# Editing an antibody against a Pedobacter monooxygenase

The target was a putative quinol monooxygenase from Pedobacter, possibly just one domain of it, and the binder was an antibody Fv.

Target sequence: MTFVIVGFVNTLTFAQSVQMVRIAKLEIYPEHLAQYKKLLEEEITSSIKKEPGVLTLYAVAEKDRPNFITIFETYLDEQAYQKHLKSPHFIKYKTSTEKMVKNLELIPCLPISLGAKQKH

Starting design: VH: EVQLVESGPALVKPTQTLTLTCSFSGFSLTTFKERVSWIRQPPGKALEWLALIRGSEDDDYITYSSSLKTRLTISKDTSKSQVVLTMTNMDPVDTATYYCARSDPLILGYGLAFDLWGRGTLVTVSS VL: QPVLTQPPSASGTPGQRVTISCSGSSSYLAWVRVSWYQQVPGTAPKLLIYGNDDRPSGVPDRFSGSKSATSASLAISGLQSEDEADYYCAAPDARRPTVAVFGGGTKLTVL

The two are predicted to dock like this:
Amino acid sequence: MTFVIVGFVNTLTFAQSVQMVRIAKLEIYPEHLAQYKKLLEEEITSSIKKEPGVLTLYAVAEKDRPNFITIFETYLDEQAYQKHLKSPHFIKYKTSTEKMVKNLELIPCLPISLGAKQKH
Amino acid sequence: EVQLVESGPALVKPTQTLTLTCSFSGFSLTTFKERVSWIRQPPGKALEWLALIRGSEDDDYITYSSSLKTRLTISKDTSKSQVVLTMTNMDPVDTATYYCARSDPLILGYGLAFDLWGRGTLVTVSS
Amino acid sequence: QPVLTQPPSASGTPGQRVTISCSGSSSYLAWVRVSWYQQVPGTAPKLLIYGNDDRPSGVPDRFSGSKSATSASLAISGLQSEDEADYYCAAPDARRPTVAVFGGGTKLTVL
């Protein structure tokens, strides 16, 4: 029943390939926020461009508290995630921003549904 | 030469406060590059991480073990190349060898590596 | 706090290959990198492996590491009598990565 239906719903087969989902919640020292956002944008851009196994990196700031940042992360599998951790662009981001982060909480997640429209 | 050396009392009575000093050489805690942790090991038992300190010459960035955080205080004195751990309300179950150890942020990426350890100092807590 | 589980003991004869496992849930272990330490009784631990599979300078290449989503392994090939020691895995807490977690340790006996 499960995989015999794959031709029935191709988006379900695609969603099953995503194995690693996490939310990162960060509190950034206000005096570092502008530089932190620049470094984060560079890391996300590099990761998405260079690493096929880094599937989603969506970073947002709270409107009323812009130094509170949430990042939604999805990776193909554990191997892709481990490769990401060793990448030069990730290492540069972590080492450059460590003093800027007041608090970090990482929340591994079980996906319920991962929907996004593809760009045409 | 790069090294760390623990010092402090060998014997502490229950309820007393323990103060341990980690004296290090060959590196500094004036940037976010190196970090020093305290780790303990009760006789015949596993290693237990207690606390970590890093930071600049003027600022300390600190993390404590969640189960022990109300009893622990860690600080550094960069001019003396020392890290100090204070642990309040000692109990016989706290009898252990206490180590200080260095880690290097180049091993970051949600990994850790304690690449340099002191020899440890045994602290016995008994009445 | 997350848990890293090791078998309490392992054994082998000289020249054999021995593996020591370090297990955790996929919600934890898949998100972190593991390091391994050798502790000869009465001495401080010594770093053997970091970043799952990297060896620091001075560690023989007969020590190797590997990692999956739920398990890490230390392998010792060409087992020697001086390899008799306690072995610990360690990793950061996946939720708060400045927090360190040690496995329970494995006593390796060389027969």
């Amino acid at each position: 029943m499960t995989f015999v239906i794959v031709g029935f719903v191709n988006t379900l087969t695609f969603a099953q390939s995503v194995q690693m989902v996490r939310i990162a919640k960060l509190e950034i020292y206000p005096e570092h926020l502008a530089q932190y956002k620049k470094l984060l944008e560079e890391e996300i851009t590099s990761s998405i461009k260079k690493e096929p196994g880094v599937l989603t990196l969506y970073a947002v700031a709270e409107k009323d508290r812009p130094n509170f940042i949430t990042i939604f992360e999805t990776y193909l599998d554990e191997q892709a995630y481990q490769k990401h951790l060793k990448s030069p662009h990730f290492i540069k981001y972590k080492t450059s921003t460590e003093k800027m982060v007041k608090n970090l909480e990482l929340i591994p997640c079980l996906p319920i549904s991962l929907g996004a429209k593809q760009k045409h | 030469e790069v090294q760390l050396v623990e010092s402090g009392p060998a014997l502490v009575k229950p309820t007393q406060t323990l103060t341990l000093t980690c004296s290090f050489s060959g590196f500094s805690l004036t940037t976010f590059k190196e970090r020093v942790s305290w780790i303990r090991q009760p006789p015949g038992k596993a290693l237990e991480w207690l606390a970590l300190i890093r930071g600049s010459e003027d600022d300390d960035y600190i993390t404590y073990s969640s189960s022990l955080k109300t009893r622990l205080t860690i600080s550094k004195d960069t001019s003396k190349s020392q890290v100090v751990l204070t642990m309040t309300n000692m109990d016989p179950v706290d009898t252990a060898t206490y180590y200080c150890a260095r880690s290097d942020p180049l091993i970051l990426g949600y990994g850790l590596a304690f690449d340099l350890w002191g020899r440890g100092t045994l602290v016995t807590v008994s009445s | 706090q997350p848990v890293l589980t090791q078998p309490p003991s392992a054994s082998g004869t000289p020249g054999q290959r021995v593996t020591i496992s370090c297990s955790g849930s996929s919600s934890y272990l898949a998100w972190v990198r593991v390091s391994w330490y050798q502790q000869v009784p009465g001495t401080a631990p010594k770093l053997l492996i970091y970043g799952n599979d990297d060896r620091p300078s001075g560690v023989p290449d007969r020590f190797s590491g590997s990692k999956s989503a739920t398990s890490a392994s230390l392998a010792i090939s060409g087992l020697q009598s001086e390899d008799e020691a306690d072995y610990y895995c360690a990793a950061p807490d996946a939720r708060r990565p400045t927090v360190a977690v040690f496995g329970g340790g494995t006593k390796l006996t060389v027969l």

The site combined a helical stretch, from Glu78 to Lys99, with strands carrying Met20 to Arg22, Tyr75 and Lys102 to Pro108. Numbering is sequential along each chain, and residues without a heavy-chain or light-chain label belong to the target. All structures and binding effects here were computed, not observed. Each mutant was built from and compared with the best design so far, the incumbent.

## 1. Heavy-chain 54 and light-chain 95

The model output for heavy-chain arginine 54 to glutamate with light-chain arginine 95 to threonine was severely impaired binding. Heavy-chain Arg54 had formed a salt bridge with Glu98, while light-chain Arg95 had bonded to Leu106 through its backbone and lain against Pro108. The mutant could not be placed reliably. Repulsion from Glu98 was plausible, but neither edit was tested alone.

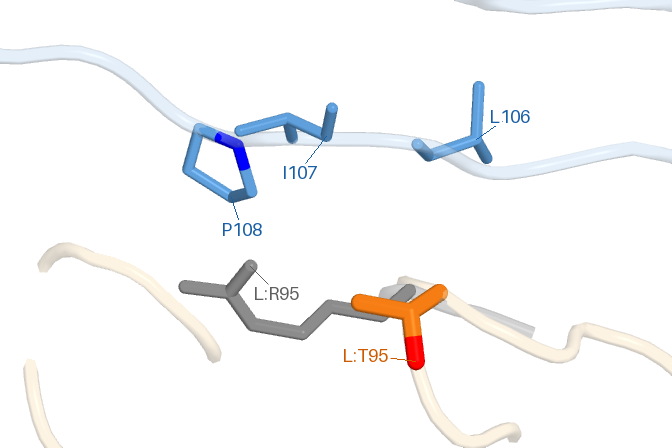
Light-chain arginine 95 to threonine near Leu106, Ile107 and Pro108, overlaid on the incumbent's pose, with the old side chain gray, the new orange and the target blue. The close-ups each come from a single predicted structure, whose polar contacts are dashed; only those that persist from model to model count as bonds in the text.

## 2. Heavy-chain 33 and 58

Following heavy-chain lysine 33 to histidine and aspartate 58 to lysine, predicted binding was enhanced, and this mutant became the incumbent. Neither original residue had steadily touched the target, and only the histidine now did, grazing Glu98. Heavy-chain Tyr110 gained packing on Thr95 and a hydrogen bond to Glu98, while heavy-chain Tyr61 left Tyr29. Light-chain Arg33 moved away from the like-charged Lys86. The benefit may therefore have been indirect.

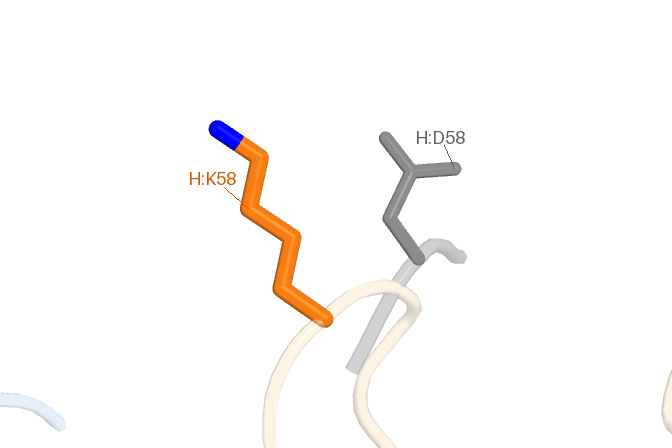
Heavy-chain aspartate 58 to lysine, with no target residue close enough to draw.

## 3. Heavy-chain 54 and 61

According to the structural model, heavy-chain arginine 54 to tyrosine with tyrosine 61 to lysine sharply decreased binding, leaving no dependable pose. In the incumbent, the arginine had only brushed Glu98 and Val101, and the tyrosine Lys102. Such light contacts did not explain the loss, although both mutants lacking this arginine had lost their pose.

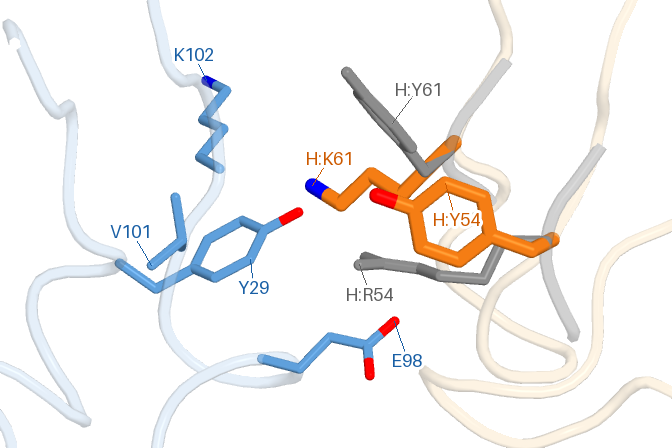
Heavy-chain arginine 54 to tyrosine and tyrosine 61 to lysine, overlaid on the incumbent's pose near Tyr29, Glu98, Val101 and Lys102.

## 4. Heavy-chain 32 and light-chain 54

With heavy-chain phenylalanine 32 to leucine and light-chain aspartate 54 to asparagine, the binder was expected to bind far less tightly. The leucine still lay against Lys99, but the neutral asparagine lost the aspartate's salt bridge to Lys86, a likely cost. Heavy-chain Tyr110 also let go of Thr95 and Glu98.

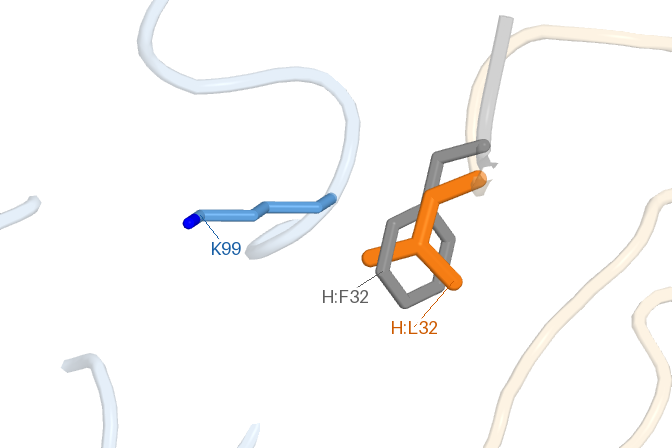
Heavy-chain phenylalanine 32 to leucine beside Lys99.

## 5. Heavy-chain 32, 59 and 110, and light-chain 97

For heavy-chain phenylalanine 32 to histidine, aspartate 59 to methionine and tyrosine 110 to glutamine, plus light-chain proline 97 to serine, the model returned greatly impaired binding. The histidine kept Lys99, and the methionine increased contact with Tyr29. However, the glutamine retained only Lys94, giving up Thr95 and Glu98, and the serine lost the proline's contact with Leu106. Removing the two rings may have cost useful nonpolar packing.

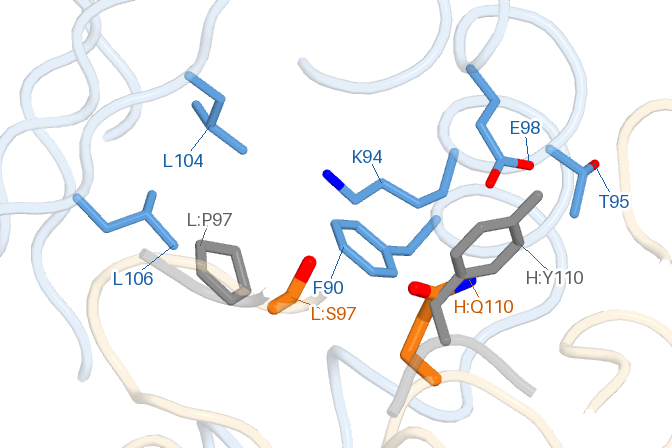
Heavy-chain tyrosine 110 to glutamine and light-chain proline 97 to serine near Lys94, Thr95, Glu98 and Leu106.

## 6. Heavy-chain 106 and light-chain 94

After heavy-chain leucine 106 to histidine and light-chain alanine 94 to histidine, predicted binding was essentially unaltered, so the incumbent stayed. The heavy-chain edit lost contact with Thr95. The light-chain histidine packed against Pro108, which the alanine had only grazed, while light-chain Arg95 lost that contact and light-chain Pro97 gained Leu104. Gains and losses apparently balanced.

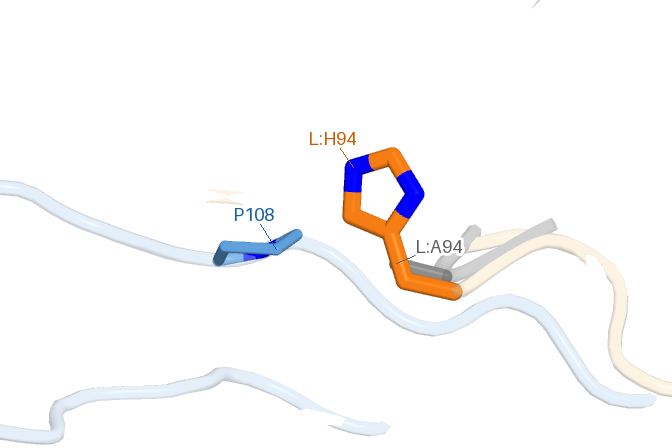
Light-chain alanine 94 to histidine beside Pro108.

## 7. Heavy-chain 59 and 110

In the structural model, heavy-chain aspartate 59 to glutamate with tyrosine 110 to histidine left binding largely unaffected, and neither was kept. The longer acid turned a faint contact with Tyr29 into a hydrogen bond. The histidine kept Lys94 and exchanged Thr95 and Glu98 for Leu85. Unlike glutamine, it preserved an aromatic ring, which may suit this helical surface.

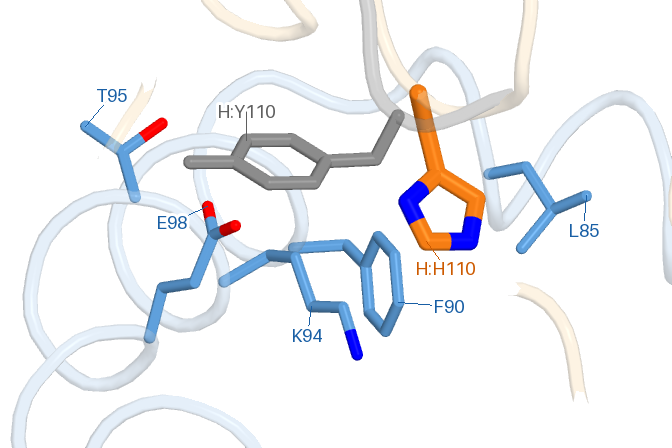
Heavy-chain tyrosine 110 to histidine near Leu85, Phe90, Lys94, Thr95 and Glu98.

## 8. Heavy-chain 109 and light-chain 33

With heavy-chain glycine 109 to valine and light-chain arginine 33 to glutamine, the binder was expected to bind more tightly, making this the new incumbent. Where glycine had made no steady contact, valine nestled against Phe90, Ile91 and Lys94. The glutamine kept Leu85 while removing a positive charge near Lys86. Heavy-chain Tyr110 traded Thr95 and Glu98 for Leu85, Phe90 and a hydrogen bond to Lys94. Better hydrophobic coverage and less repulsion could both have contributed.

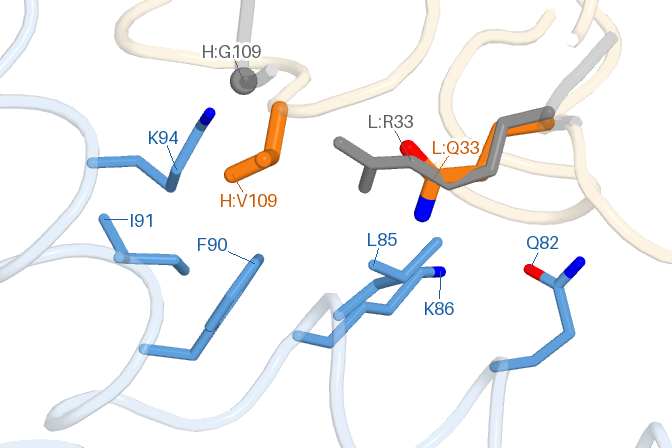
Heavy-chain glycine 109 to valine and light-chain arginine 33 to glutamine near Leu85, Lys86, Phe90, Ile91 and Lys94.

## 9. Heavy-chain 35 and light-chain 54, 95 and 97

The model output for heavy-chain arginine 35 to asparagine, with light-chain aspartate 54 to glutamine, arginine 95 to valine and proline 97 to tyrosine, was impaired binding. The neutral amides gave up salt bridges to Glu98 and Lys86, respectively, probably outweighing any gains. The valine kept the backbone bond to Leu106 but lost Pro108, and the tyrosine touched Leu104 instead of Leu106.

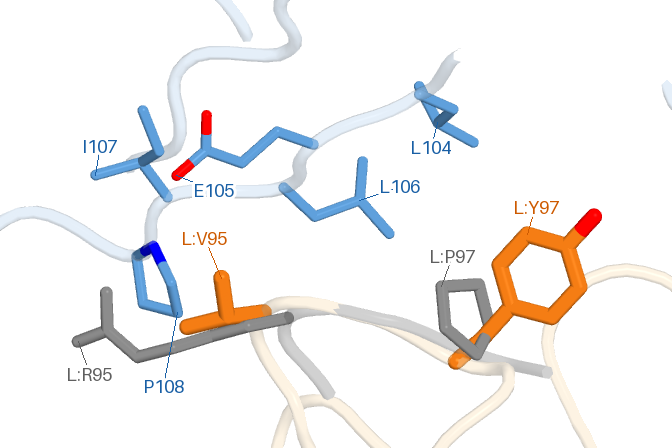
Light-chain arginine 95 to valine and proline 97 to tyrosine along the strand from Leu104 to Pro108.

## 10. Heavy-chain 35 and light-chain 95

Following heavy-chain arginine 35 to tryptophan and light-chain arginine 95 to leucine, predicted binding was reduced. The leucine preserved the contacts with Leu106 and Pro108, but the tryptophan merely skimmed Glu98, and heavy-chain Tyr110 lost its hydrogen bond to Lys94. The missing salt bridge to Glu98 was again a likely cause.

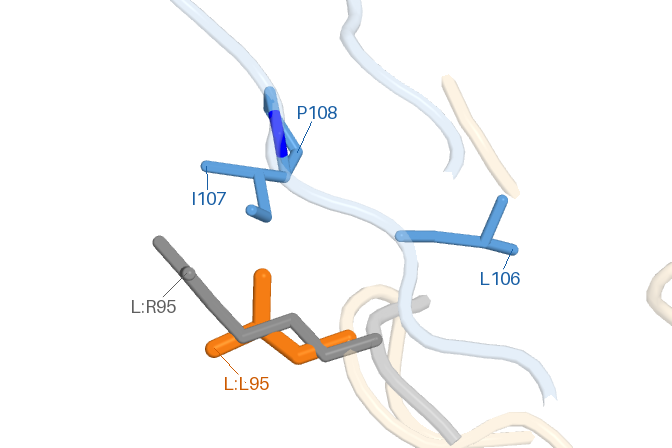
Light-chain arginine 95 to leucine near Leu106, Ile107 and Pro108.

## 11. Heavy-chain 31, 32 and 56, and light-chain 30

According to the structural model, heavy-chain threonine 31 to asparagine, phenylalanine 32 to serine and serine 56 to glycine, with light-chain alanine 30 to glycine, left binding about the same, and none was adopted. Heavy-chain Ser32 still touched Lys99, and the other heavy-chain edits remained clear of the target. The light-chain glycine loosened contact with Met20, Glu78 and Gln82, and heavy-chain Tyr110 left Lys94. New heavy-chain contacts with Tyr29 and the Glu98 backbone may have compensated.

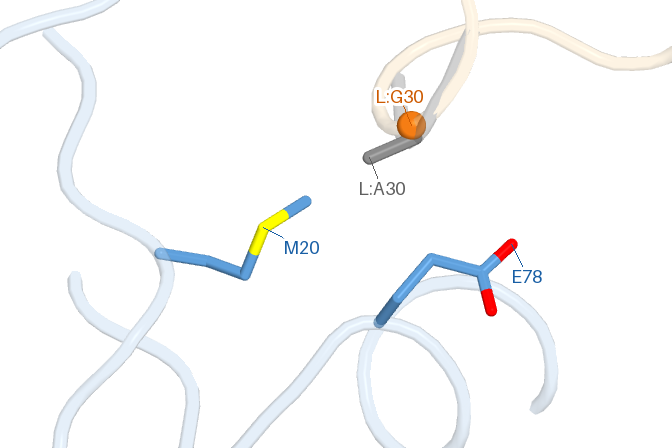
Light-chain alanine 30 to glycine beside Met20 and Glu78.

## 12. Light-chain 31 and 95

With light-chain tryptophan 31 to methionine and arginine 95 to tyrosine, the binder was expected to bind much less tightly. The tryptophan had lain among Met20, Val21, Arg22, Tyr75, Tyr81 and Pro108, and the slimmer methionine lost Val21 and both tyrosines. Light-chain Tyr95 kept the arginine's contacts and added Ile107, so an underfilled pocket seemed the likelier cause.

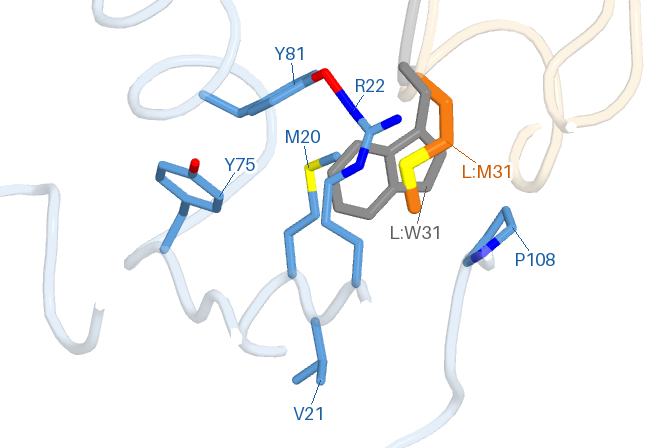
Light-chain tryptophan 31 to methionine among Met20, Val21, Arg22, Tyr75, Tyr81 and Pro108.

## 13. Heavy-chain 32, 105, 106 and 108

For heavy-chain phenylalanine 32 to serine, proline 105 to leucine, leucine 106 to proline and leucine 108 to serine, the model returned improved binding, and this mutant became the incumbent. Heavy-chain Leu105 lay across Lys94, Thr95 and Glu98, where proline had only grazed Glu98. Heavy-chain Pro106 kept Thr95, and heavy-chain Ser108 made no steady contact. Backbone hydrogen bonds linked heavy-chain Ser32 and Thr30 with Lys99. A closer fit along the helix plausibly helped, though no edit was isolated.

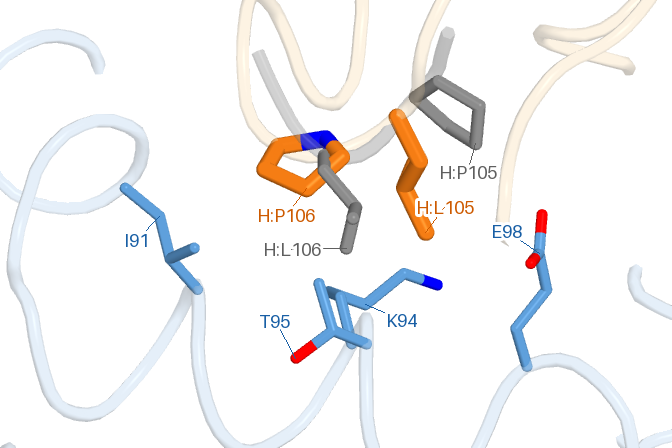
Heavy-chain proline 105 to leucine and leucine 106 to proline near Ile91, Lys94, Thr95 and Glu98.

## 14. Light-chain 31 and 95

After light-chain tryptophan 31 to isoleucine and arginine 95 to tryptophan, predicted binding was greatly reduced. The isoleucine lost Val21, Arg22 and Tyr75, despite gaining a backbone bond with Tyr81. Light-chain Trp95 only brushed the strand, losing Pro108 and the backbone bond to Leu106. Light-chain Ala30 also left Met20. Either edit could have been responsible.

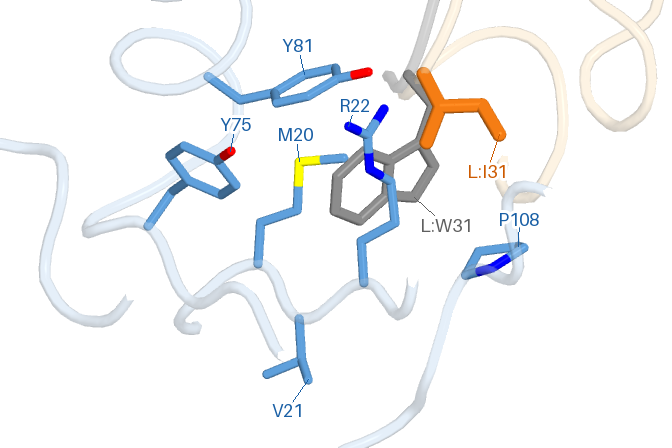
Light-chain tryptophan 31 to isoleucine among Met20, Val21, Arg22, Tyr75, Tyr81 and Pro108.

## What the predictions favored

The best design was mutant 13, which also carried the edits of mutants 2 and 8. It had a confidently modelled interface and far better predicted binding than the start.

Final design: VH: EVQLVESGPALVKPTQTLTLTCSFSGFSLTTSHERVSWIRQPPGKALEWLALIRGSEKDDYITYSSSLKTRLTISKDTSKSQVVLTMTNMDPVDTATYYCARSDLPISVYGLAFDLWGRGTLVTVSS VL: QPVLTQPPSASGTPGQRVTISCSGSSSYLAWVQVSWYQQVPGTAPKLLIYGNDDRPSGVPDRFSGSKSATSASLAISGLQSEDEADYYCAAPDARRPTVAVFGGGTKLTVL

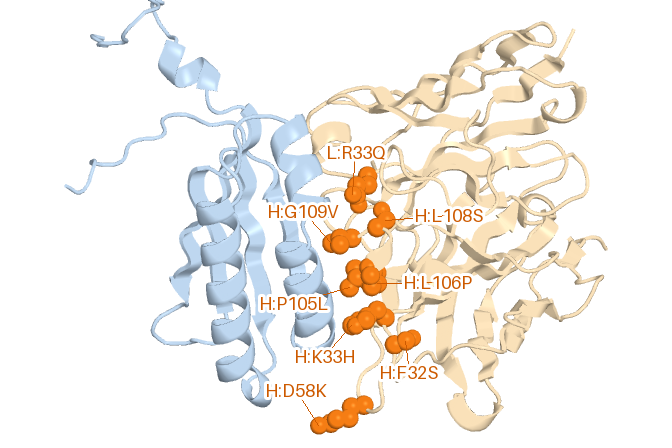
The final complex, with the target pale blue, the binder pale orange and side chains differing from the start as orange spheres.

Because edits always came in groups, individual preferences remained inferences. On the strand side, the predictions favored a broad aromatic, light-chain Trp31, between Met20, Tyr75, Tyr81 and Pro108, with light-chain Arg95 and Pro97 holding Leu106. Along the helices, they favored nonpolar side chains at heavy-chain 105 and 109 and a ring at heavy-chain 110, covering Leu85, Phe90, Lys94 and Thr95. Heavy-chain 32 could be small.

They also favored complementary charges: arginines at heavy-chain 35 and 54 facing Glu98, and aspartate at light-chain 54 facing Lys86, with neutral glutamine nearby at light-chain 33. The changes to avoid were neutralizing or reversing those charges, shrinking light-chain Trp31, and disrupting the backbone bond to Leu106.